# Reshaping a minibinder for a bacterial DUF6855 protein

The starting design is a 68-residue minibinder that rests its helices and trailing loop against the target, a bacterial DUF6855 domain-containing protein.

Target: MAEGTKDDPWELRTAPGSSSYTMYRDPGADPPALVCQVGSTALRYHLSAVEDLHAWLKERGDWVPLGAADESKPAAEGSVEAWGRAEDNPVGGWYGLRKGYRGRFGMYLPPLLEELGLVELTHDKRNNQVRAR

Starting binder: QSLLEILQELFARLYRAGRINAESRRFLRRIFNSLSEAEQDAFFDWLAANGFSASAFLGIDDEDAEAQ

Modelled complex:
Amino acid sequence: MAEGTKDDPWELRTAPGSSSYTMYRDPGADPPALVCQVGSTALRYHLSAVEDLHAWLKERGDWVPLGAADESKPAAEGSVEAWGRAEDNPVGGWYGLRKGYRGRFGMYLPPLLEELGLVELTHDKRNNQVRAR
Amino acid sequence: QSLLEILQELFARLYRAGRINAESRRFLRRIFNSLSEAEQDAFFDWLAANGFSASAFLGIDDEDAEAQ
Repeated sequence: MAEGTKDDPWELRTAPGSSSYTMYRDPGADPPALVCQVGSTALRYHLSAVEDLHAWLKERGDWVPLGAADESKPAAEGSVEAWGRAEDNPVGGWYGLRKGYRGRFGMYLPPLLEELGLVELTHDKRNNQVRAR
Repeated sequence: QSLLEILQELFARLYRAGRINAESRRFLRRIFNSLSEAEQDAFFDWLAANGFSASAFLGIDDEDAEAQ
């Protein structure tokens, strides 16, 4: 398993397996960040997203839809994406750290949690769901 | 004419012509990266206000339309 550093990033695929990306920790950032590299674009999320999403999924105890959506689009109620933007989550809002780059939390976080052994993630063509192990 | 206004005009022209691609995004990104943080925020606000897709500027596939 990769170290999840810039020099040894996690190599991941989206739930349907249609796209590849990498992730690595940037703990020295302010706030500490999880960097998601998709082609030439870097998305940045609060580093705490890994622990926080896992804890929330454990509390839910059931399958949760991903609800992946760009920042400019609404997130499906009850989805990972919606939670990643919810005012009552641990960071008080968007896990995405930069306007224009804040969305797709429900696309990029679940495969990392699967790689880390923390969740079960479906791999259907669409409408995938995730739950804590 | 400010660099922000130049970027806005160039993006709109390329987008409407269907010419947002890896090469044109590289040029747009150079202008964008020279902007202040406040101007970069204003650019994304402008995209939203004018109905432009941030995904087209970022070069990310818009897979949310197909559901993950």

On binder helix 3, Q40, F44 and D45 meet the target loop running from R98 to Y101. Binder R29, L58 and I60 gather around T41 on a target strand, while binder S55 and D62 engage target R104. At the tail's tip, Q68 reaches target A68 and N128.

All structures and binding effects here are a model's predictions, not measurements. Each mutant is built on the current lead and compared with it, and its replacements carry forward only if it takes over.

## S55F/I60T

Problem: Binder S55, in helix 4, hydrogen-bonds to target R104, and tail residue I60 rests against target T41 and R104. What do phenylalanine and threonine do here?

Solution: The mutant scores below the starting design. The model cannot place it reliably, so contacts offer no explanation.

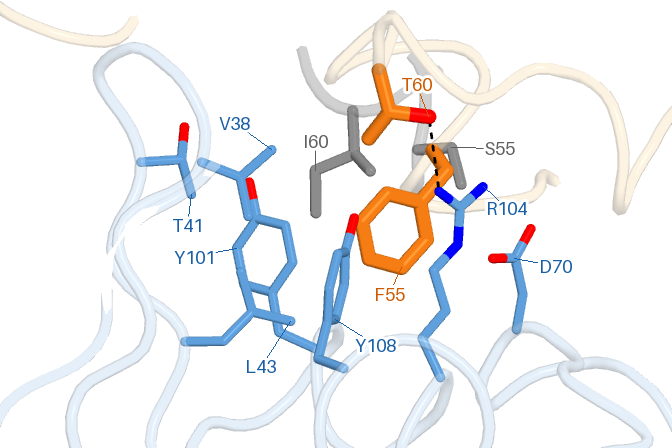
S55F/I60T near target T41 and R104, with old side chains gray, new ones orange and target residues blue. Dashes in these pictures mark polar contacts in a single prediction; a bond that most other predictions lack is treated as absent in the text.

## D61P/D64E

Problem: In the binder's tail, D61 grazes target R104 and D64 grazes target M107. How do proline and glutamate compare?

Solution: This mutant is predicted to bind better and becomes the current lead. Neither new residue holds a lasting contact. Binder I60 gains target V38, though D62 loses its salt bridge to target R104. Proline may helpfully stiffen the tail, but neither replacement is tested alone.

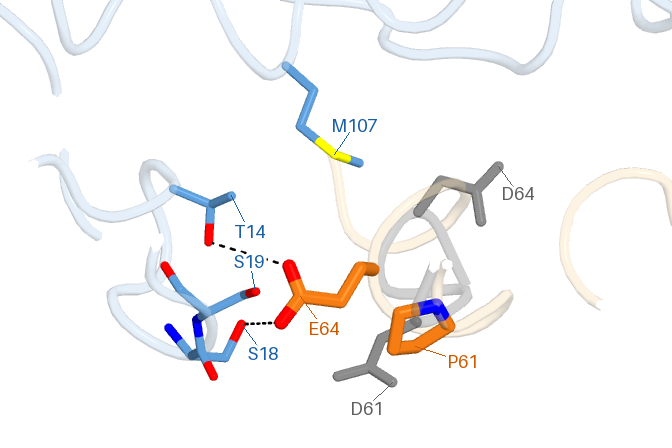
D61P/D64E near target T14, S18 and M107, with the old binder overlaid on the new pose.

## A48L/E64S

Problem: Binder A48, in helix 3, just brushes target S72, and E64 has no regular partner. What follows from leucine and serine?

Solution: The result is a poorer predicted binder. L48 settles against target S72, while binder Q68 loses a backbone hydrogen bond to target N127. The added packing may not make up for a looser tail.

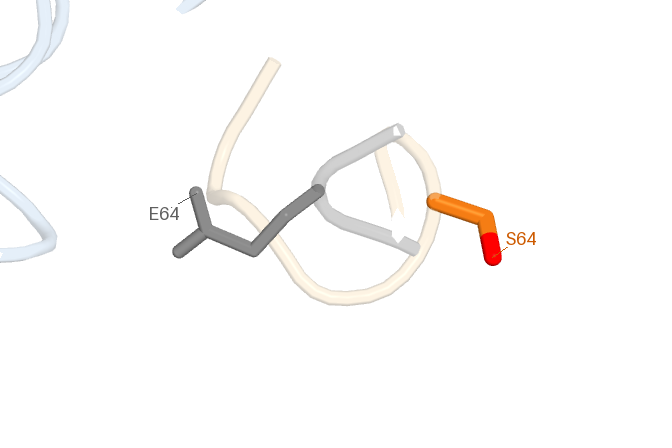
E64S, with the old binder overlaid on the new pose and no target residue close enough to draw.

## F32M/A48T

Problem: Binder F32, in helix 2, lightly touches target Y101, as A48 does target S72. Do methionine and threonine make a difference?

Solution: The pair scores below the current lead. M32 has no persistent contact, and T48 still only skims target S72. Such small changes do not explain the result.

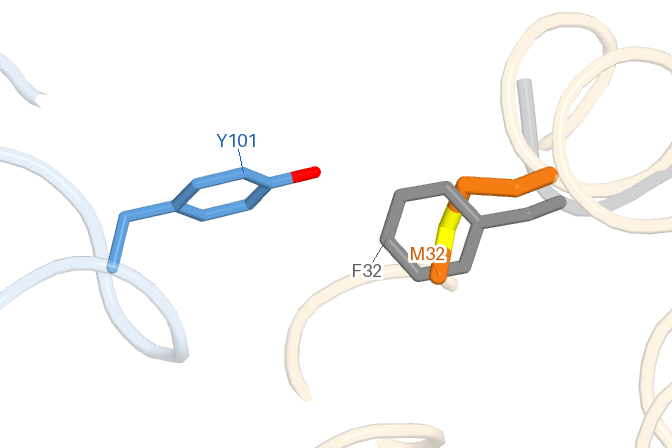
F32M beside target Y101.

## E23R/L47I/E63D/A65D

Problem: Binder E23 in helix 2, L47 in helix 3, and E63 and A65 in the tail all lack stable target contacts. What happens when they change together?

Solution: The mutant is a better predicted binder and becomes the current lead, in a shifted pose. D63 hydrogen-bonds to target T14, S18 and S19. D65 nestles against target P16, R126 and N128, hydrogen-bonding to the backbone of N127 and N128. Binder E66 gains a salt bridge to target R104.

Aspartate readily accepts hydrogen bonds from hydroxyls and backbone amides, which plausibly suits these loops. R23 and I47 stay off the target, though they could contribute indirectly.

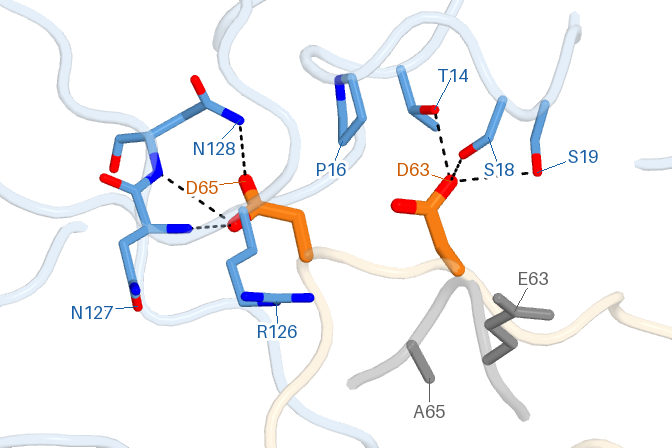
E63D/A65D among target T14, P16, S18, S19, N127 and N128.

## E64V/D65N

Problem: Binder E64 now lies against target K125, and D65 bonds to target N127 and N128. How does the tail respond to uncharged valine and asparagine?

Solution: It is predicted to bind worse. V64 meets target M107, N65 disengages, and binder E66 loses its bridge to target R104. Asparagine trades an acceptor oxygen for a donor group, which may fit poorly against backbone amides.

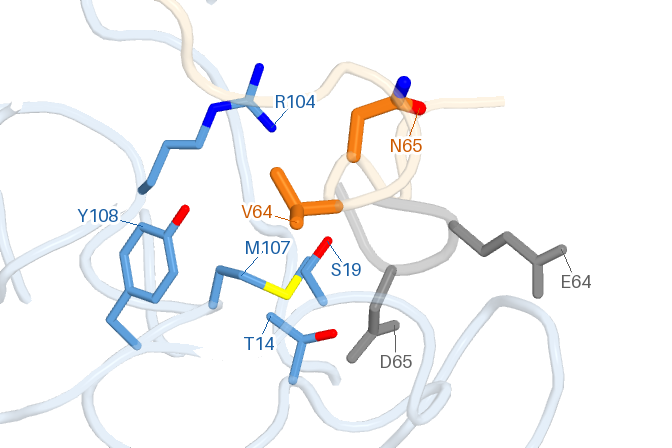
E64V/D65N near target T14, R104 and M107, with the old binder overlaid on the new pose.

## R29S/D45W

Problem: Binder R29, in helix 2, hydrogen-bonds to target T41, and D45 forms a salt bridge with target K99. What about serine and tryptophan?

Solution: This mutant scores far below the current lead and finds no dependable placement. Serine may be too short, and tryptophan cannot pair charges with lysine, so either could be responsible.

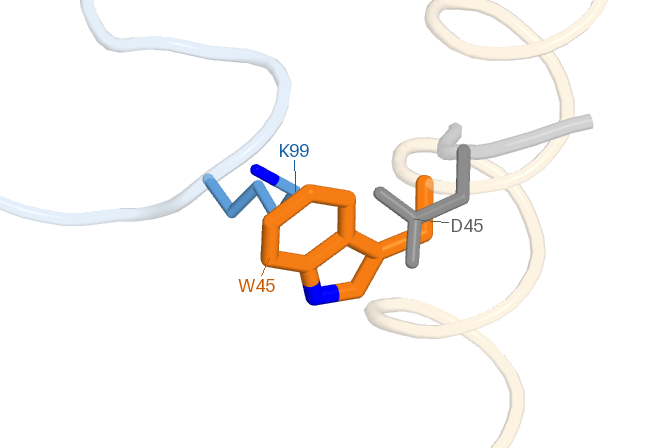
D45W beside target K99.

## D41F/A48L/E64Q/D65F

Problem: On binder helix 3, D41 pairs with target R98 and A48 brushes target S72. Tail residues E64 and D65 hold the target's K125–N128 loop. How does a more hydrophobic set fare?

Solution: It is a far poorer predicted binder, and its position is uncertain. Removing three acids probably weakens attraction to these basic target loops.

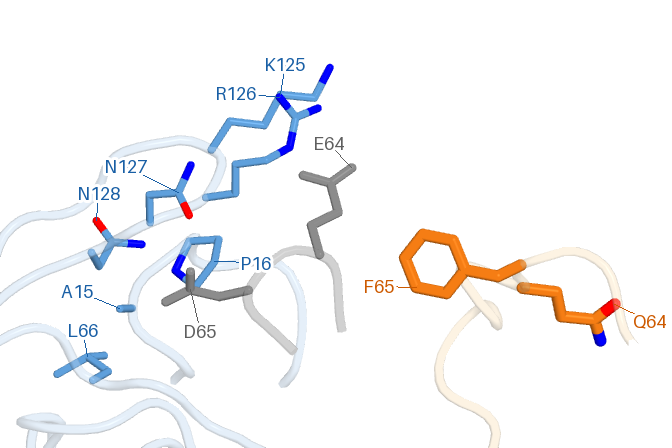
E64Q/D65F near target P16, K125 and N128, with the mutant overlaid on the earlier pose.

## D45L/I60L

Problem: Binder D45 pairs with target K99, while I60 now touches target L43 and R104. What does leucine do at both positions?

Solution: The mutant is predicted to bind much worse. The pose shifts, and L60 reaches target V38 and T41 as well. However, L45 disengages, and binder Q40 and F44 lose contacts with target R98, K99 and Y101. Losing the salt bridge may unseat helix 3.

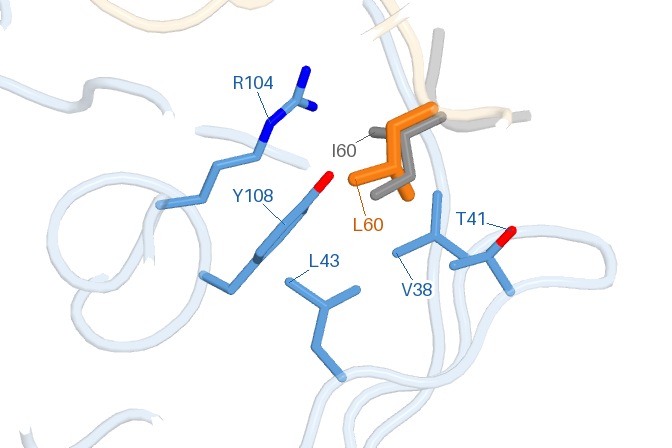
I60L among target V38, T41, L43 and R104.

## F44T/I60M/E64Q/D65H

Problem: Binder F44 covers target K99, G100 and Y101, I60 meets target L43 and R104, and E64 and D65 hold the target's K125–N128 loop. What comes of replacing them all?

Solution: The design scores far below the current lead, with no trustworthy pose. Losing the aromatic ring or the tail's acids could be costly, but the effects cannot be separated.

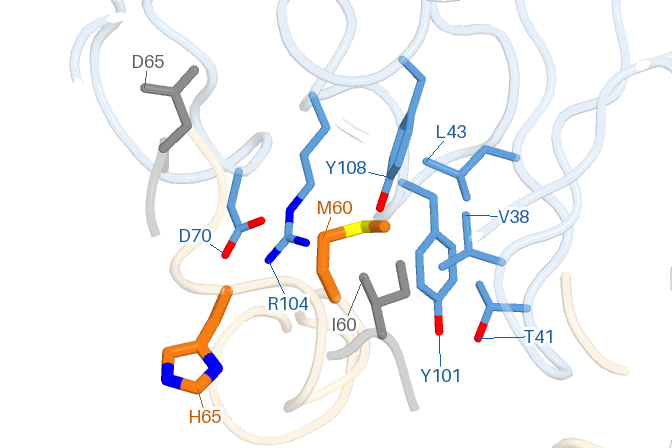
I60M/D65H, with target V38, T41, L43 and R104.

## I60L/A67Y

Problem: Binder I60 leans on target L43 and R104, and binder A67 shares a backbone hydrogen bond with target A68. What do leucine and tyrosine bring?

Solution: This mutant is predicted to bind far better and becomes the current lead. L60 adds target V38 and T41, while Y67 keeps the backbone bond and lies against target G67 and A76. Binder F52 gains a backbone hydrogen bond to target S72, as do binder A54 and S55 to target D70.

Leucine branches farther from the backbone than isoleucine and may fit the strands better, while tyrosine covers more surface than alanine. Neither is isolated, but I60L's presence here points to D45L as the earlier liability.

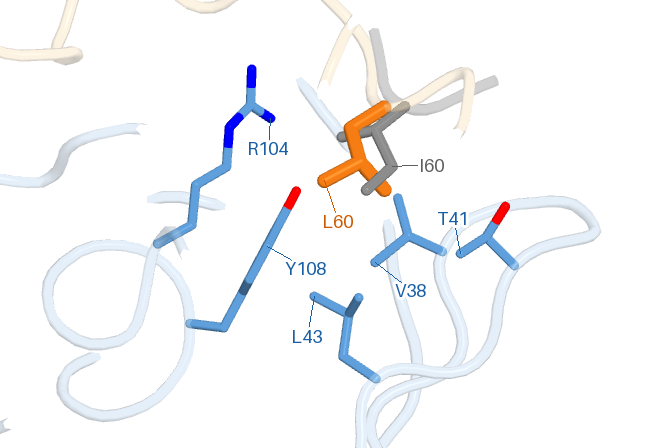
I60L beside target V38, T41, L43 and R104.

## L60F/E64K

Problem: Binder L60 sits among target V38, T41, L43 and R104, and E64 touches target K125. What is the effect of a ring and a reversed charge?

Solution: The outcome is a much poorer predicted binder. F60 keeps the same neighbors, while K64 only skims target S18, K125 and R126. Repulsion from that basic loop is plausible, and the ring may also fit less comfortably.

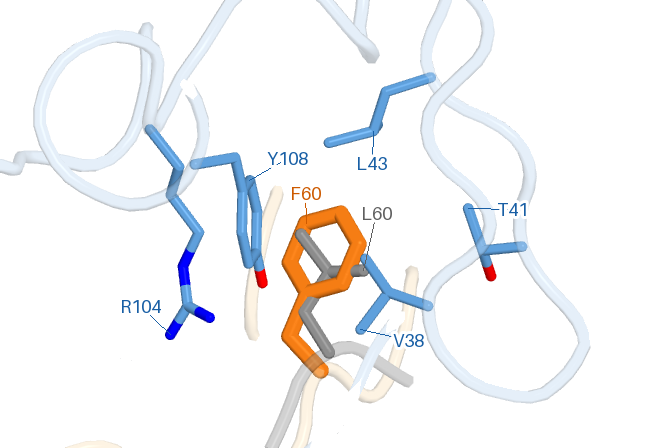
L60F among target V38, T41, L43 and R104.

## S55N/D63S

Problem: Binder S55 hydrogen-bonds to target D70, and D63 to target T14 and S18. How do other polar residues serve?

Solution: They score far below the current lead. N55 merely grazes target R104, and S63 touches target M107 without the hydrogen bonds. Binder F52 and A54 also lose their backbone bonds to the target, suggesting that polarity needs matching geometry.

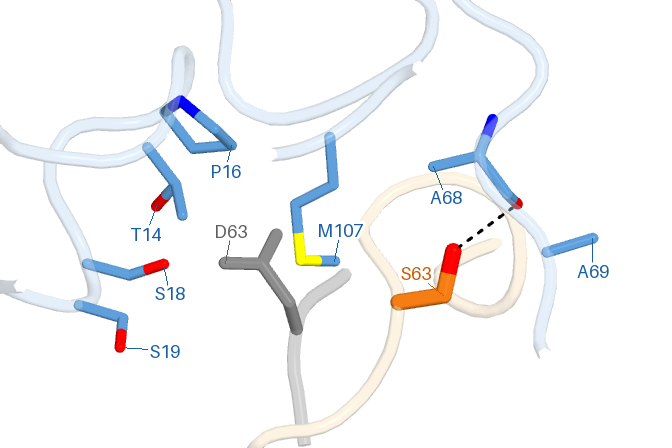
D63S near target T14, S18 and M107.

## S53H/E66F

Problem: Binder loop residue S53 brushes target D70 and S72, while E66 bridges to target R104 and bonds to target D70's backbone. What happens with histidine and phenylalanine?

Solution: Binding is predicted to be much worse. H53 hardly reaches target K73. F66 spreads across target A68, A69, D70, R104 and M107, but broader packing may not repay the lost salt bridge and hydrogen bond.

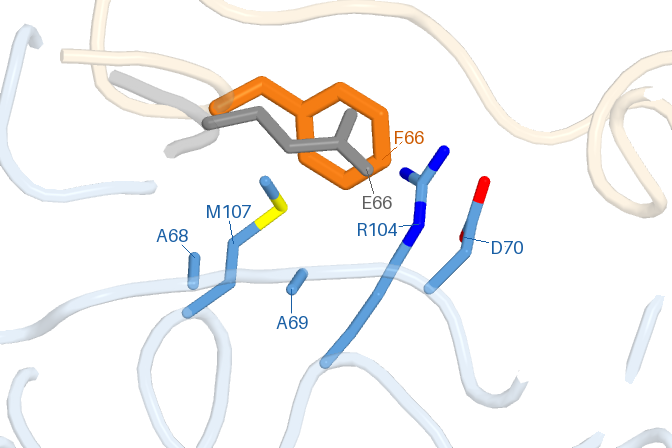
E66F among target A68, A69, D70, R104 and M107.

## R29H/F52N/A54K/E66W

Problem: Binder R29 bonds to target T41, the backbones of F52 and A54 bond to target S72 and D70, and E66 pairs with target R104. How does this combination fare?

Solution: It scores far below the current lead. In a shifted pose, H29 bonds to target S40 and K54 forms a salt bridge with target D70, but N52 and W66 disengage. The new bonds apparently do not compensate.

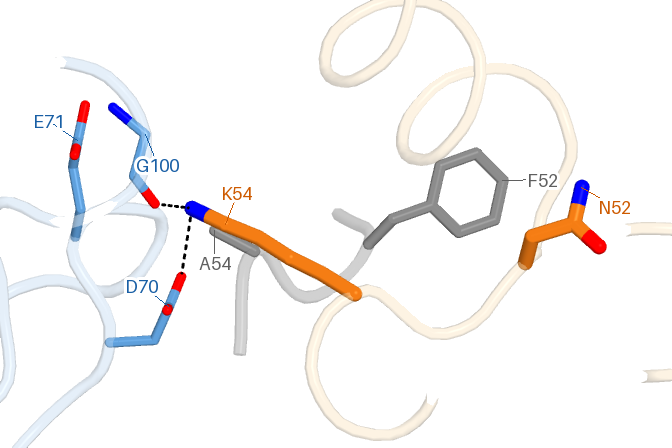
F52N/A54K near target D70, E71 and G100.

## D41Q/G51F

Problem: Binder D41 pairs with target R98 and touches target K99, while loop residue G51 grazes target K73. What do glutamine and phenylalanine change?

Solution: The mutant is a far poorer predicted binder. Q41 hydrogen-bonds to target K99 but lacks the salt bridge, F51 finds no partner, and binder F52 releases target S72. Both the lost charge and glycine's lost flexibility may matter.

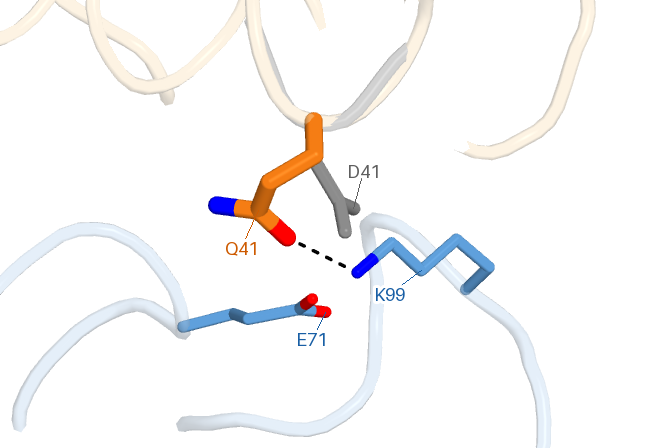
D41Q near target E71 and K99, with the old binder overlaid on the new pose.

## R29P/D45S/D65I/E66A

Problem: Binder R29, D45, D65 and E66 make polar contacts with target T41, K99, N128 and R104, respectively. What if all become uncharged?

Solution: The design is predicted to bind far worse. The pose shifts: P29 only brushes target Y101, S45 and A66 disengage, and I65 moves to target A69 and R104. Lost charge pairing is a likely cause, and proline may distort helix 2.

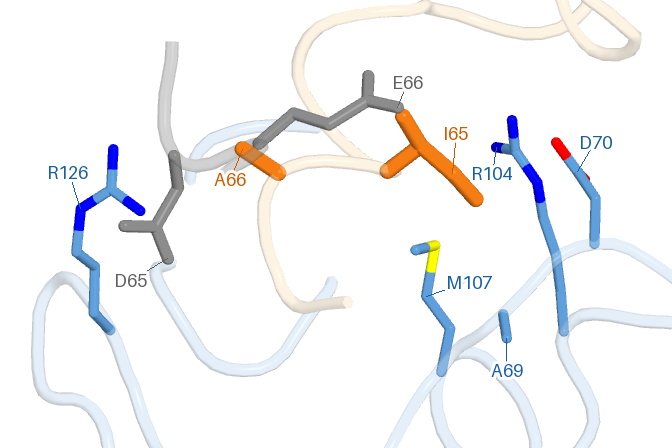
D65I/E66A near target A69, D70 and R104, with the old binder overlaid on the new pose.

## S53Q/D65E

Problem: Binder S53 skims target D70 and S72, and D65 hydrogen-bonds to target N127 and N128. What do longer side chains with unchanged charges do?

Solution: The mutant scores far below the current lead. Q53 rests on target K73, while binder F52, A54 and S55 lose backbone bonds to the target. E65 still touches target P16 and R126 but lacks aspartate's hydrogen bonds. Extra length may disturb either site.

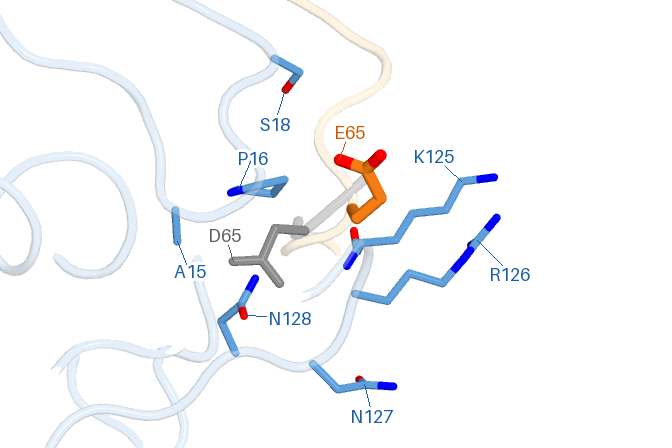
D65E near target P16, R126, N127 and N128.

## D45Q/D63T/E64A/E66A

Problem: Binder D45 and E66 pair with target K99 and R104, D63 bonds to target T14 and S18, and E64 touches target K125. How do neutral replacements compare?

Solution: They give a much poorer predicted binder. Of the new residues, only T63 keeps a contact, with target M107. The pose shifts, bringing binder R29 near the like charge of target R98. The acids probably help position both helix and tail.

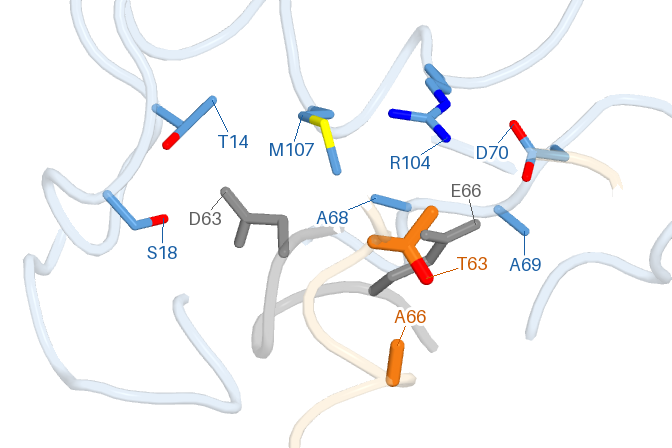
D63T/E66A near target T14, S18, R104 and M107.

## The final design: E23R/L47I/I60L/D61P/E63D/D64E/A65D/A67Y

The best design overall is the I60L/A67Y mutant, which inherits D61P/D64E and E23R/L47I/E63D/A65D. It is predicted to bind far better than the start, and its interface is modelled with confidence.

Final binder: QSLLEILQELFARLYRAGRINARSRRFLRRIFNSLSEAEQDAFFDWIAANGFSASAFLGLPDDEDEYQ

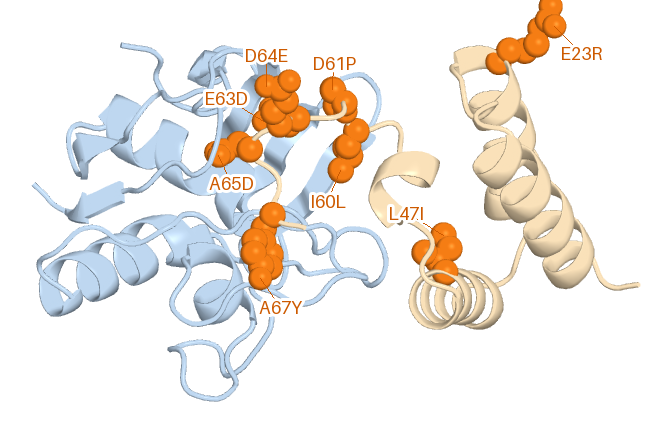
The final complex, with the target pale blue, the binder pale orange and side chains that differ from the start as orange spheres.

## What this target wants from a binder

Because replacements always come in groups, preferences at single positions are inferences. On binder helix 3, the predictions favor acids facing target R98 and K99, supplied by E37, D41 and D45, with aromatic F44 lying across the same loop. Binder R29 and L58 hold target T41, and small A54 and S55 sit within hydrogen-bonding reach of target D70.

In the tail, they favor leucine at 60 against target V38 and L43, followed by proline at 61. Short aspartates at 63 and 65 suit the hydroxyls of target T14 and S18 and the backbone of target N127 and N128. Glutamates at 64 and 66 meet target K125 and R104, and tyrosine at 67 covers target G67 and A76.

The predictions argue against neutralizing or reversing the acids at binder positions 41, 45 and 63–66, and even mutants carrying the conservative D65N or D65E score below their lead. They also discourage trading salt bridges and hydrogen bonds for bulk, even when the larger side chain touches more of the target.